# Designing a nanobody against a DNA-binding protein from Actinomycetota

The target is a DNA-binding protein from Actinomycetota, or possibly one domain of it.

Target sequence: MSDKKTIRTCVGCNKKEEKNKLIRIIQQNGELLIDHKNLLGSRGANLHKSLDCLNWAIKTKAFHKALKFSGALNTSQVLNEFSSEVP

The site is largely helical, bordered by strands and loops, and mixes hydrophobic and charged side chains. The binder is a 120-residue nanobody, numbered sequentially rather than by an antibody scheme.

Starting binder sequence: QVQLVESGGGLVQPGGSLRLSCAASGFTISKRFMSWVRQAPGEGFEWVSSIFRDGDTLDGDSAKGRFTTSRDDAKNTLYLQMSNLQPEDTGVYYCATNDDDGYRFGYDSWGQGTQVTVSS

Structure prediction before any mutation:
Amino acid sequence: MSDKKTIRTCVGCNKKEEKNKLIRIIQQNGELLIDHKNLLGSRGANLHKSLDCLNWAIKTKAFHKALKFSGALNTSQVLNEFSSEVP
Amino acid sequence: QVQLVESGGGLVQPGGSLRLSCAASGFTISKRFMSWVRQAPGEGFEWVSSIFRDGDTLDGDSAKGRFTTSRDDAKNTLYLQMSNLQPEDTGVYYCATNDDDGYRFGYDSWGQGTQVTVSS
Repeated sequence: MSDKKTIRTCVGCNKKEEKNKLIRIIQQNGELLIDHKNLLGSRGANLHKSLDCLNWAIKTKAFHKALKFSGALNTSQVLNEFSSEVP
Repeated sequence: QVQLVESGGGLVQPGGSLRLSCAASGFTISKRFMSWVRQAPGEGFEWVSSIFRDGDTLDGDSAKGRFTTSRDDAKNTLYLQMSNLQPEDTGVYYCATNDDDGYRFGYDSWGQGTQVTVSS
């Protein structure tokens, strides 16, 4: 009951998930960014914290659809964040 | 056991070209998302480019128009053809991948890297 929390769809794998288990991706000036602070007023796409989900969302243009954005989207910043972990 | 071994780095003059190779073992490279990532001296990691399972590529801002990512599925090898190299491209170049079942940032498999030095 109380765990009937907000459910969102991951734009990468299209599976439904609790919002708190997803990261939020926004665009600003054609740049994709992870919205760590859940900024108000920005349209966002929800995504599992997974390279597979990120890569598939990029490949399928899912961010364009979810963000209702028709311009070029630069993915470098989000891929840099996903790529910055060292073993 | 997944292993990635980069090679092909070296010293080149500005404007020069290099072809990097990443020999993979323990998995089939055409069944994973594969990336090139570089690290300049004193800097963090920068994503350079990737290749999807179907062979389509995705280029970072630093790679667009200058670098080409490809693979040879028969040799299980990933390539990065670099042209018009500049001093800013100096760094250690890694190939990297992830297994297909993790909810993780980052790549869980990296090579040891190959040094690229562009001297001016």

All structures and binding effects here are computed predictions, not experimental measurements.

At the start, the binder's CDR2 forms salt bridges with target Asp52 and Lys59, its CDR3 lies against target His48, Lys49, Leu51 and Phe82, and its framework meets the stretch from target Asn74 onward. Each design alters the best design so far, and substitutions always refer to the binder.

## Phe105Gln

The predicted effect of Phe105Gln on binding is strongly negative. In the starting binder, this CDR3 ring rests against target Ile23, Ile34, Lys49 and Phe82. With glutamine, no reliable binding arrangement emerges. A polar amide is probably a poor partner for this mostly hydrophobic patch, and Phe105 stays.

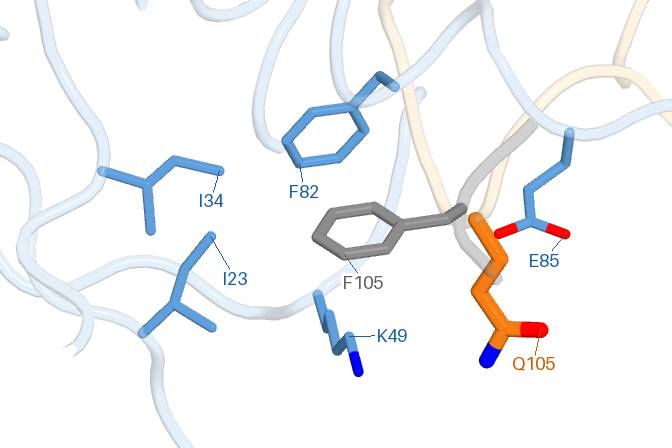
Phe105Gln laid onto the earlier design's pose, with the old side chain gray, the new one orange, and target Ile23, Ile34, Lys49, Phe82 and Glu85 blue. Dashes in these pictures mark polar contacts in a single prediction; the text counts only contacts that most of the models share.

## Asp100Glu

Carrying Asp100Glu, the modelled complex appears more stable than the starting one. Neither acid holds a steady target contact from this CDR3 position. Elsewhere, binder Val37 now meets target Ser83, and binder Phe105 reaches target Glu85. The benefit may be indirect, since local contacts do not explain it. Glu100 is carried forward.

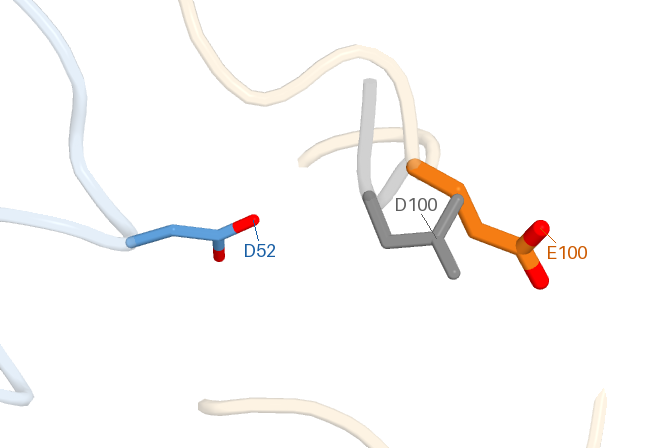
Asp100Glu beside target Asp52.

## Gly106Phe

The Gly106Phe variant is predicted to engage the target less strongly than the best design so far. The CDR3 glycine only grazes target Phe82 and Glu85, whereas the ring lies against target Lys49, Ser50, Leu51, Leu79 and Phe82. However, binder Phe105 loses target Lys49 and Phe82, and binder Leu58 loses target Ile58. The new ring seems to compete with its neighbor, so Gly106 is kept.

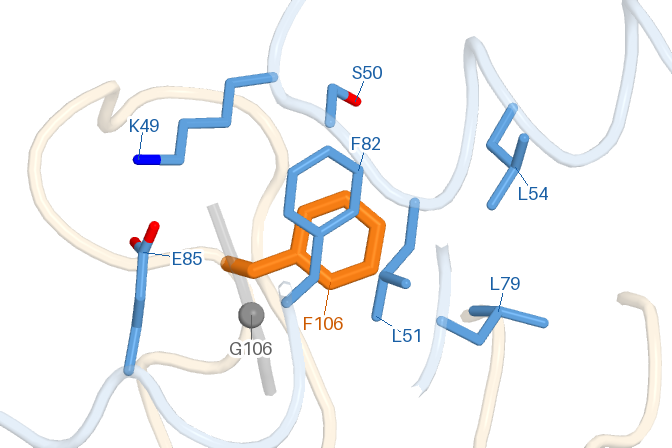
Gly106Phe with target Lys49, Ser50, Leu51, Leu54, Leu79, Phe82 and Glu85.

## Asp54Tyr

Asp54Tyr has a large negative effect on predicted binding. The CDR2 aspartate forms a salt bridge with target Lys59, and the variant cannot be placed on the target with confidence. Lost charge pairing, added bulk or both could be responsible. Asp54 remains.

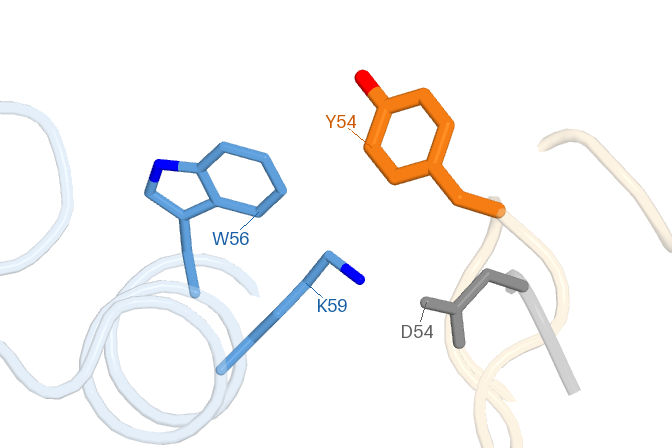
Asp54Tyr near target Trp56 and Lys59.

## Tyr103Arg

With Tyr103Arg, the computed complex appears about as stable as that of the best design so far. The CDR3 tyrosine leans on target His48. Arginine hydrogen-bonds to that histidine instead, but brings its positive charge near target Lys15. These effects may cancel, and Tyr103 is retained.

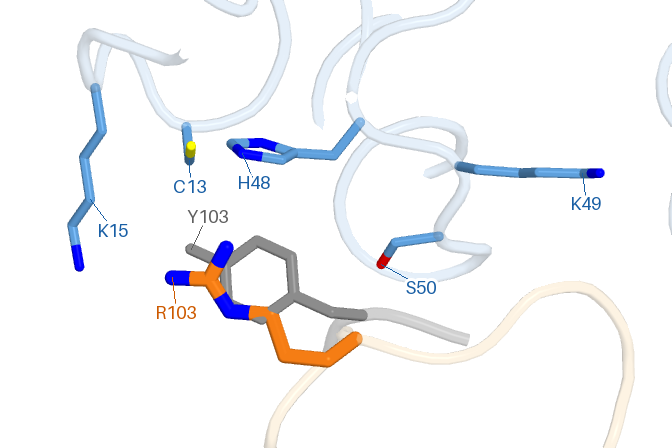
Tyr103Arg with target Cys13, Lys15, His48, Lys49 and Ser50.

## Arg104His/Phe105Trp

The Arg104His/Phe105Trp variant is expected to engage the target far more strongly than the best design so far. In CDR3, Arg104 makes a main-chain hydrogen bond with target Leu51, while His104 makes one with target Lys49 and rests on target Pro87. Trp105 keeps the phenylalanine's contacts with target Ile34, Lys49, Phe82 and Glu85, and adds Ile23, Leu54 and Val78.

The larger indole plausibly fills the hydrophobic patch more completely, but the two substitutions arrive together, so neither can take the credit alone. Both are carried forward.

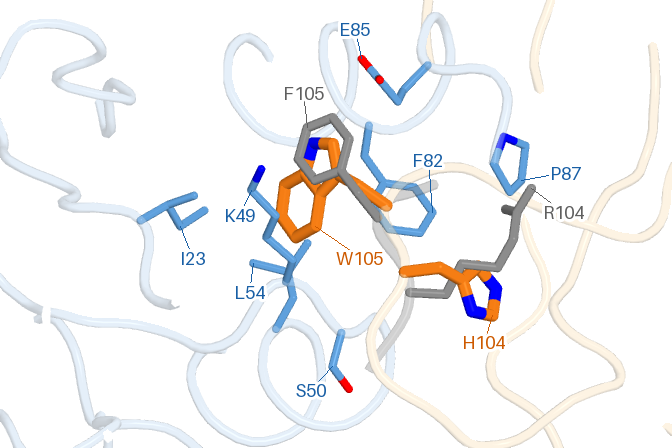
Arg104His/Phe105Trp among target Ile23, Lys49, Ser50, Leu54, Phe82, Glu85 and Pro87.

## Gly102Thr

The computed effect of Gly102Thr on binding is positive. The CDR3 glycine only brushes target Lys49 and Ser50, while Thr102 makes a backbone hydrogen bond to Ser50. Binder Asp101 also gains a backbone hydrogen bond to target Asp52, and binder Trp105 reaches target Leu47. Threonine restricts the backbone more than glycine does, which may hold the loop in a useful shape. Thr102 joins the best design so far.

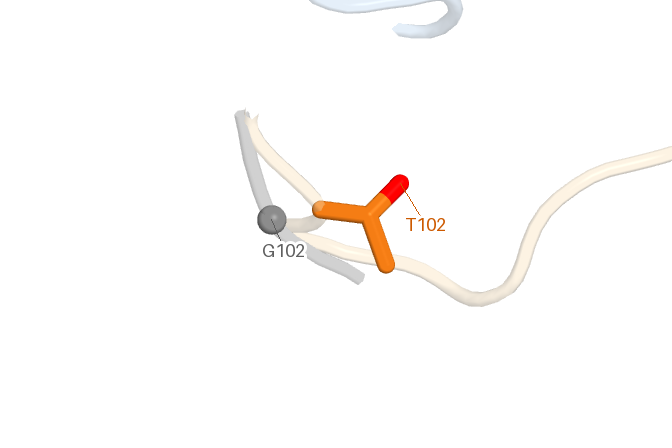
Gly102Thr, with no target residue close enough to be drawn.

## Gly106Ala

Carrying Gly106Ala, the predicted complex appears far less stable than that of the best design so far. Glycine lies lightly against target Phe82, Glu85 and Pro87, and alanine packs against Glu85. Meanwhile, binder Asp101 loses its bond to target Asp52, His104 leaves target Pro87, and Phe33 in CDR1 leaves target Leu51. That a single methyl costs so much suggests the loop needs glycine's compactness or backbone freedom here. Gly106 stays.

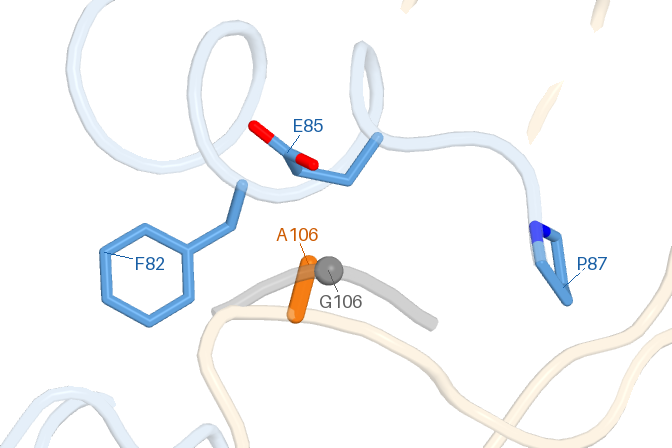
Gly106Ala with target Phe82, Glu85 and Pro87.

## Leu58Val/Thr97Asp

The Leu58Val/Thr97Asp variant is predicted to bind far less strongly than the best design so far. Leu58 in CDR2 contacts target Ile58, and Thr97 in CDR3 just skims target Leu51. The variant yields no dependable model of the complex. Valine may be too short, or aspartate may be unwelcome near a leucine, but the two cannot be separated. Neither is kept.

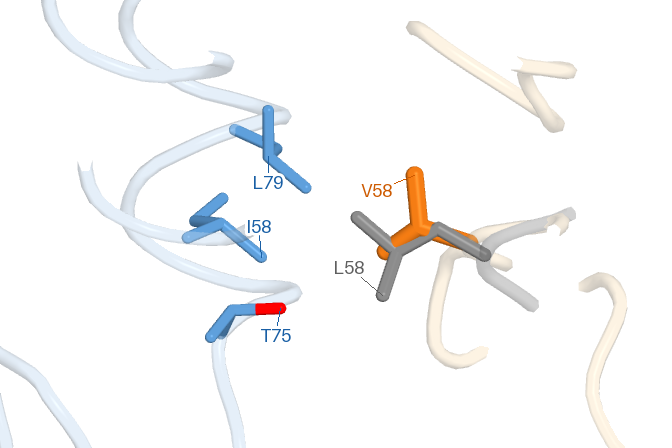
Leu58Val with target Ile58, Thr75 and Leu79.

## Glu100Arg

The predicted effect of Glu100Arg on binding is neutral. Glutamate and arginine both make only glancing contact with target Asp52. Reversing the charge beside an acid might seem attractive, but no salt bridge forms. Glu100 remains.

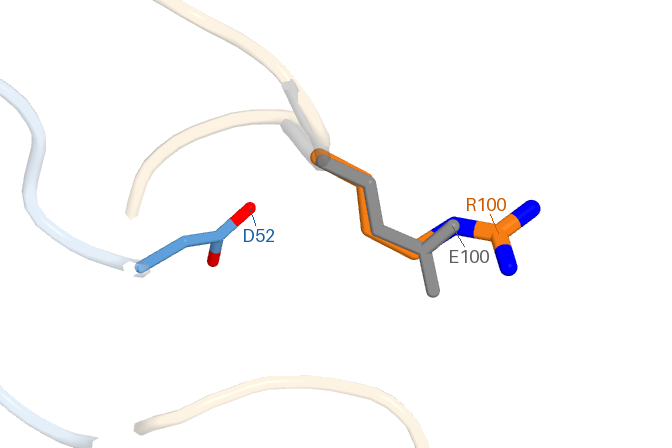
Glu100Arg near target Asp52.

## Asp101Gly

With Asp101Gly, the modelled complex appears about as stable as that of the best design so far. This CDR3 aspartate makes a backbone hydrogen bond to target Asp52 while holding a like charge close to it. Glycine keeps the bond and removes the charge. Perhaps the repulsion is mild, or added flexibility offsets the relief. Asp101 is retained.

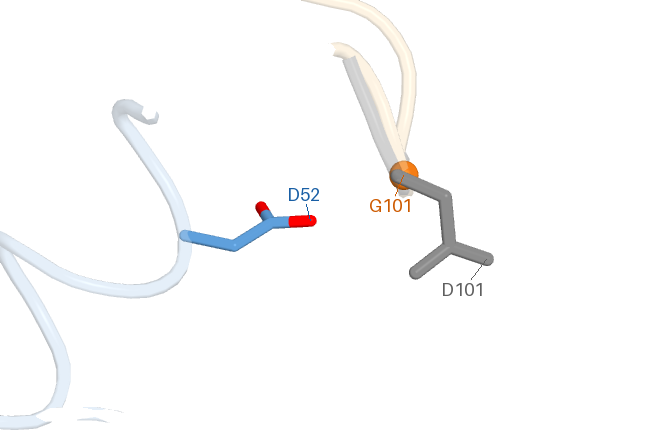
Asp101Gly beside target Asp52.

## Glu100Lys

The Glu100Lys variant is expected to engage the target about as strongly as the best design so far. Lysine, like the glutamate it replaces, scarcely reaches target Asp52. Together with the arginine result, this suggests that the sign of the charge matters little here. Glu100 stays.

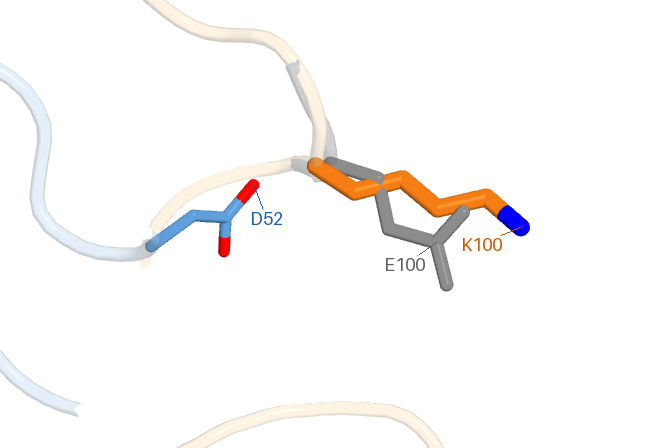
Glu100Lys near target Asp52.

## Trp105Ile

The effect of Trp105Ile on computed binding is strongly negative. Tryptophan spans target Ile23, Ile34, Leu47, Lys49, Leu54, Val78, Phe82 and Glu85, of which isoleucine retains only Lys49 and Phe82. New hydrogen bonds from binder Gly106 and Tyr107 do not compensate. Hydrophobic character alone seems insufficient without the reach of a large ring, and Trp105 is kept.

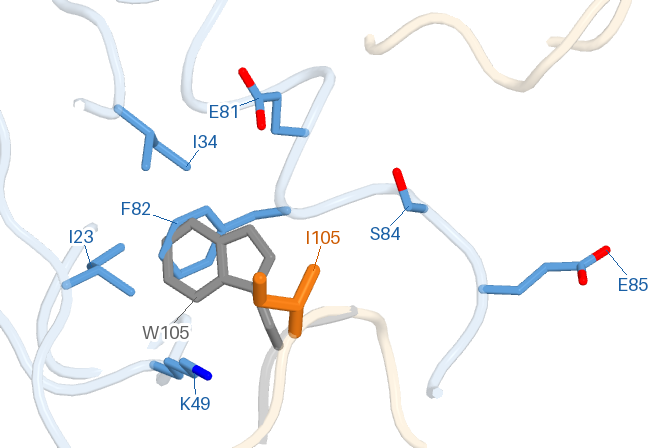
Trp105Ile with target Ile23, Ile34, Lys49, Glu81, Phe82, Ser84 and Glu85.

## Gly106Thr

Carrying Gly106Thr, the complex is predicted to be much less stable than that of the best design so far. Where glycine makes only light contact, threonine hydrogen-bonds to the backbone of target Glu85. But binder Asp101 and Thr102 lose their backbone bonds to target Asp52 and Ser50. As with phenylalanine and alanine, a local gain comes with losses elsewhere, probably because the loop shifts. Gly106 remains.

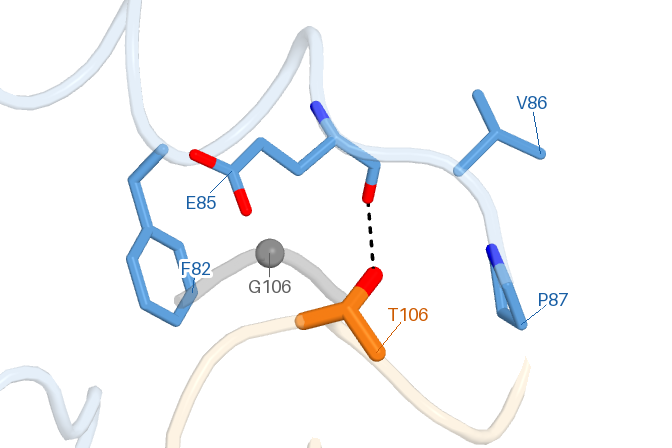
Gly106Thr with target Phe82, Glu85, Val86 and Pro87.

## Trp105Val

The Trp105Val variant is predicted to engage the target far less strongly than the best design so far. Valine touches target Lys49, Phe82 and Glu85 but misses the aliphatic residues that tryptophan reaches. Framework contacts also rearrange, with target Ser83 passing from binder Val37 and Phe45 to Trp47. The short side chain likely leaves the patch underfilled, so Trp105 stays.

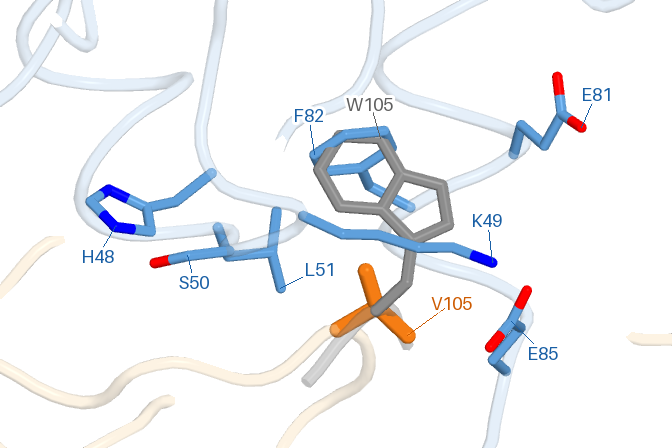
Trp105Val with target His48, Lys49, Ser50, Leu51, Glu81, Phe82 and Glu85.

## Phe52Glu/Tyr107Leu

Phe52Glu/Tyr107Leu has a large negative effect on expected binding. Phe52 in CDR2 lies against target Asn55, Ile58 and Lys59, and Tyr107 in CDR3 covers target Leu51, Phe82 and Ser83. With both rings gone, no convincing bound arrangement is found. Lost aromatic packing is a plausible cause, though each substitution's share is unknown. Neither is adopted.

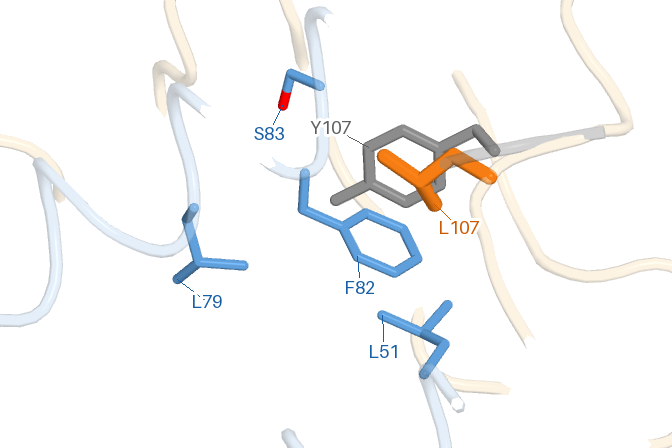
Tyr107Leu laid onto the earlier design's pose, with target Leu51, Leu79, Phe82 and Ser83.

## Phe52Leu

With Phe52Leu, the computed complex appears far less stable than that of the best design so far. Leucine keeps the ring's contacts with target Asn55 and Lys59 but not Ile58. Farther away, binder Phe45 loses its contact with target Ser83 and its backbone bond to Ser84, and binder Asn98 leaves target Leu51. The broad ring may help seat the whole binder, and Phe52 is retained.

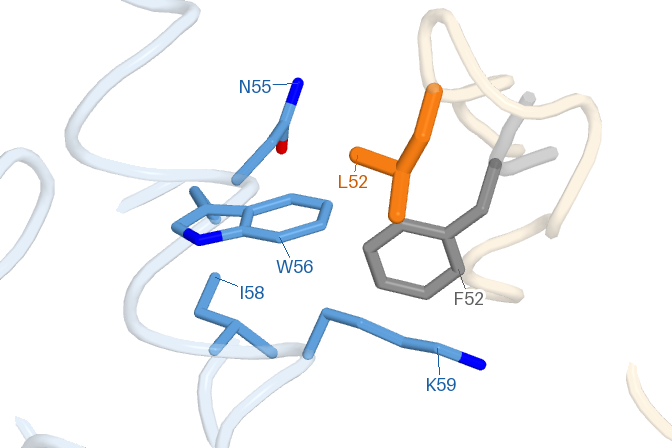
Phe52Leu with target Asn55, Trp56, Ile58 and Lys59.

## Asn98Ser/Asp108Glu

The Asn98Ser/Asp108Glu variant is expected to bind far less strongly than the best design so far. In CDR3, Ser98 touches target Leu51 as asparagine does, while Glu108 loses the aspartate's faint contact with target Pro87. Binder Phe45 loses its contact with target Ser83 and its bond to Ser84, and binder Trp105 loses target Leu47. The small local changes do not explain so large a drop, and neither substitution can be singled out. Both are discarded.

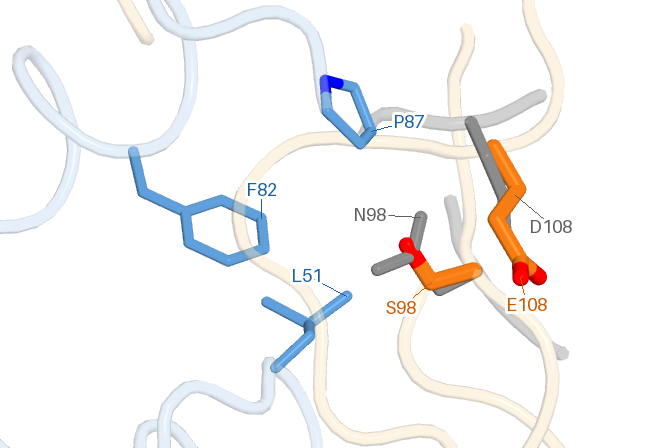
Asn98Ser/Asp108Glu with target Leu51, Phe82 and Pro87.

## Trp105Met

The predicted effect of Trp105Met on binding is strongly negative. Methionine contacts target Lys49, Glu81, Phe82 and Glu85, but gives up the tryptophan's hold on Ile23, Ile34, Leu47, Leu54 and Val78. Even a long, flexible hydrophobic chain apparently cannot replace the broad indole. Trp105 remains.

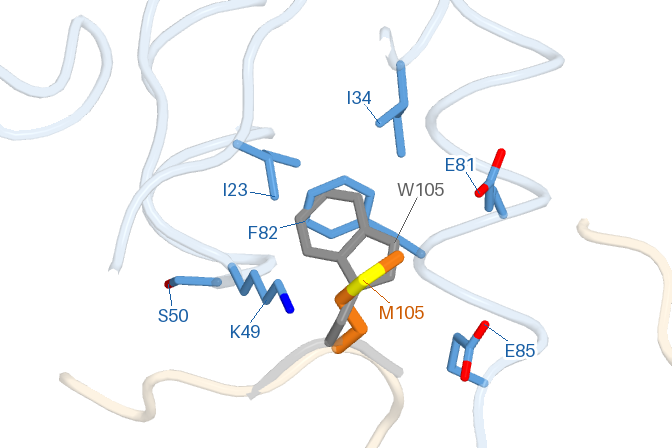
Trp105Met with target Ile23, Ile34, Lys49, Ser50, Glu81, Phe82 and Glu85.

## The resulting binder

The best design overall carries Asp100Glu/Gly102Thr/Arg104His/Phe105Trp, all in CDR3. Its interface is modelled with confidence, and it is predicted to bind far better than the starting nanobody.

Final binder sequence: QVQLVESGGGLVQPGGSLRLSCAASGFTISKRFMSWVRQAPGEGFEWVSSIFRDGDTLDGDSAKGRFTTSRDDAKNTLYLQMSNLQPEDTGVYYCATNDEDTYHWGYDSWGQGTQVTVSS

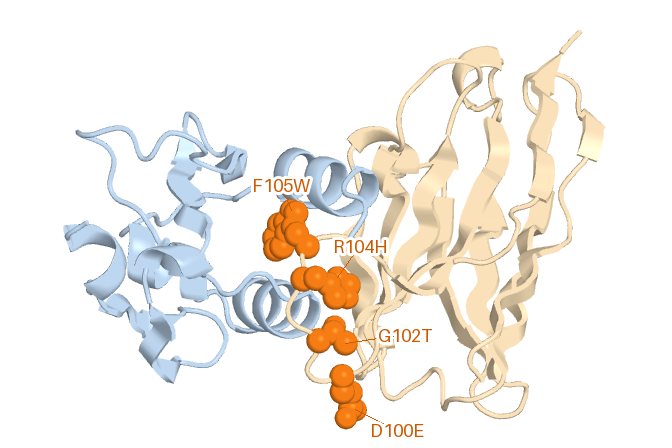
The whole final complex, with the target pale blue, the binder pale orange, and side chains that differ from the start as orange spheres.

## What this target wants from a binder

The predictions favor a large aromatic at binder position 105, against the patch formed by target Ile23, Ile34, Leu47, Leu54, Val78 and Phe82. Tryptophan, introduced together with His104, covers it most fully, while glutamine, isoleucine, valine and methionine all fare badly. Next door, they favor glycine at binder position 106, and threonine at 102 helps, possibly by supporting backbone hydrogen bonds to target Ser50 and Asp52.

In CDR2, the predictions favor phenylalanine at position 52, against target Asn55, Ile58 and Lys59, and aspartate at 54, paired with target Lys59. Binder Leu58, Thr97, Asn98, Tyr107 and Asp108 are sensible to keep, though each is changed only in a pair. The salt bridges from binder Arg53 and Asp56 and the packing of Phe33, Phe45 and Trp47 also belong to the modelled interface, but these positions are untested.

There is more latitude at binder position 100, where glutamate improves on aspartate and arginine or lysine does about as well. Position 101 tolerates glycine, and 103 tolerates arginine. Above all, the predictions argue against shrinking the aromatics at binder positions 52 and 105, replacing the acid at 54 with a bulky neutral residue, or adding a side chain at 106.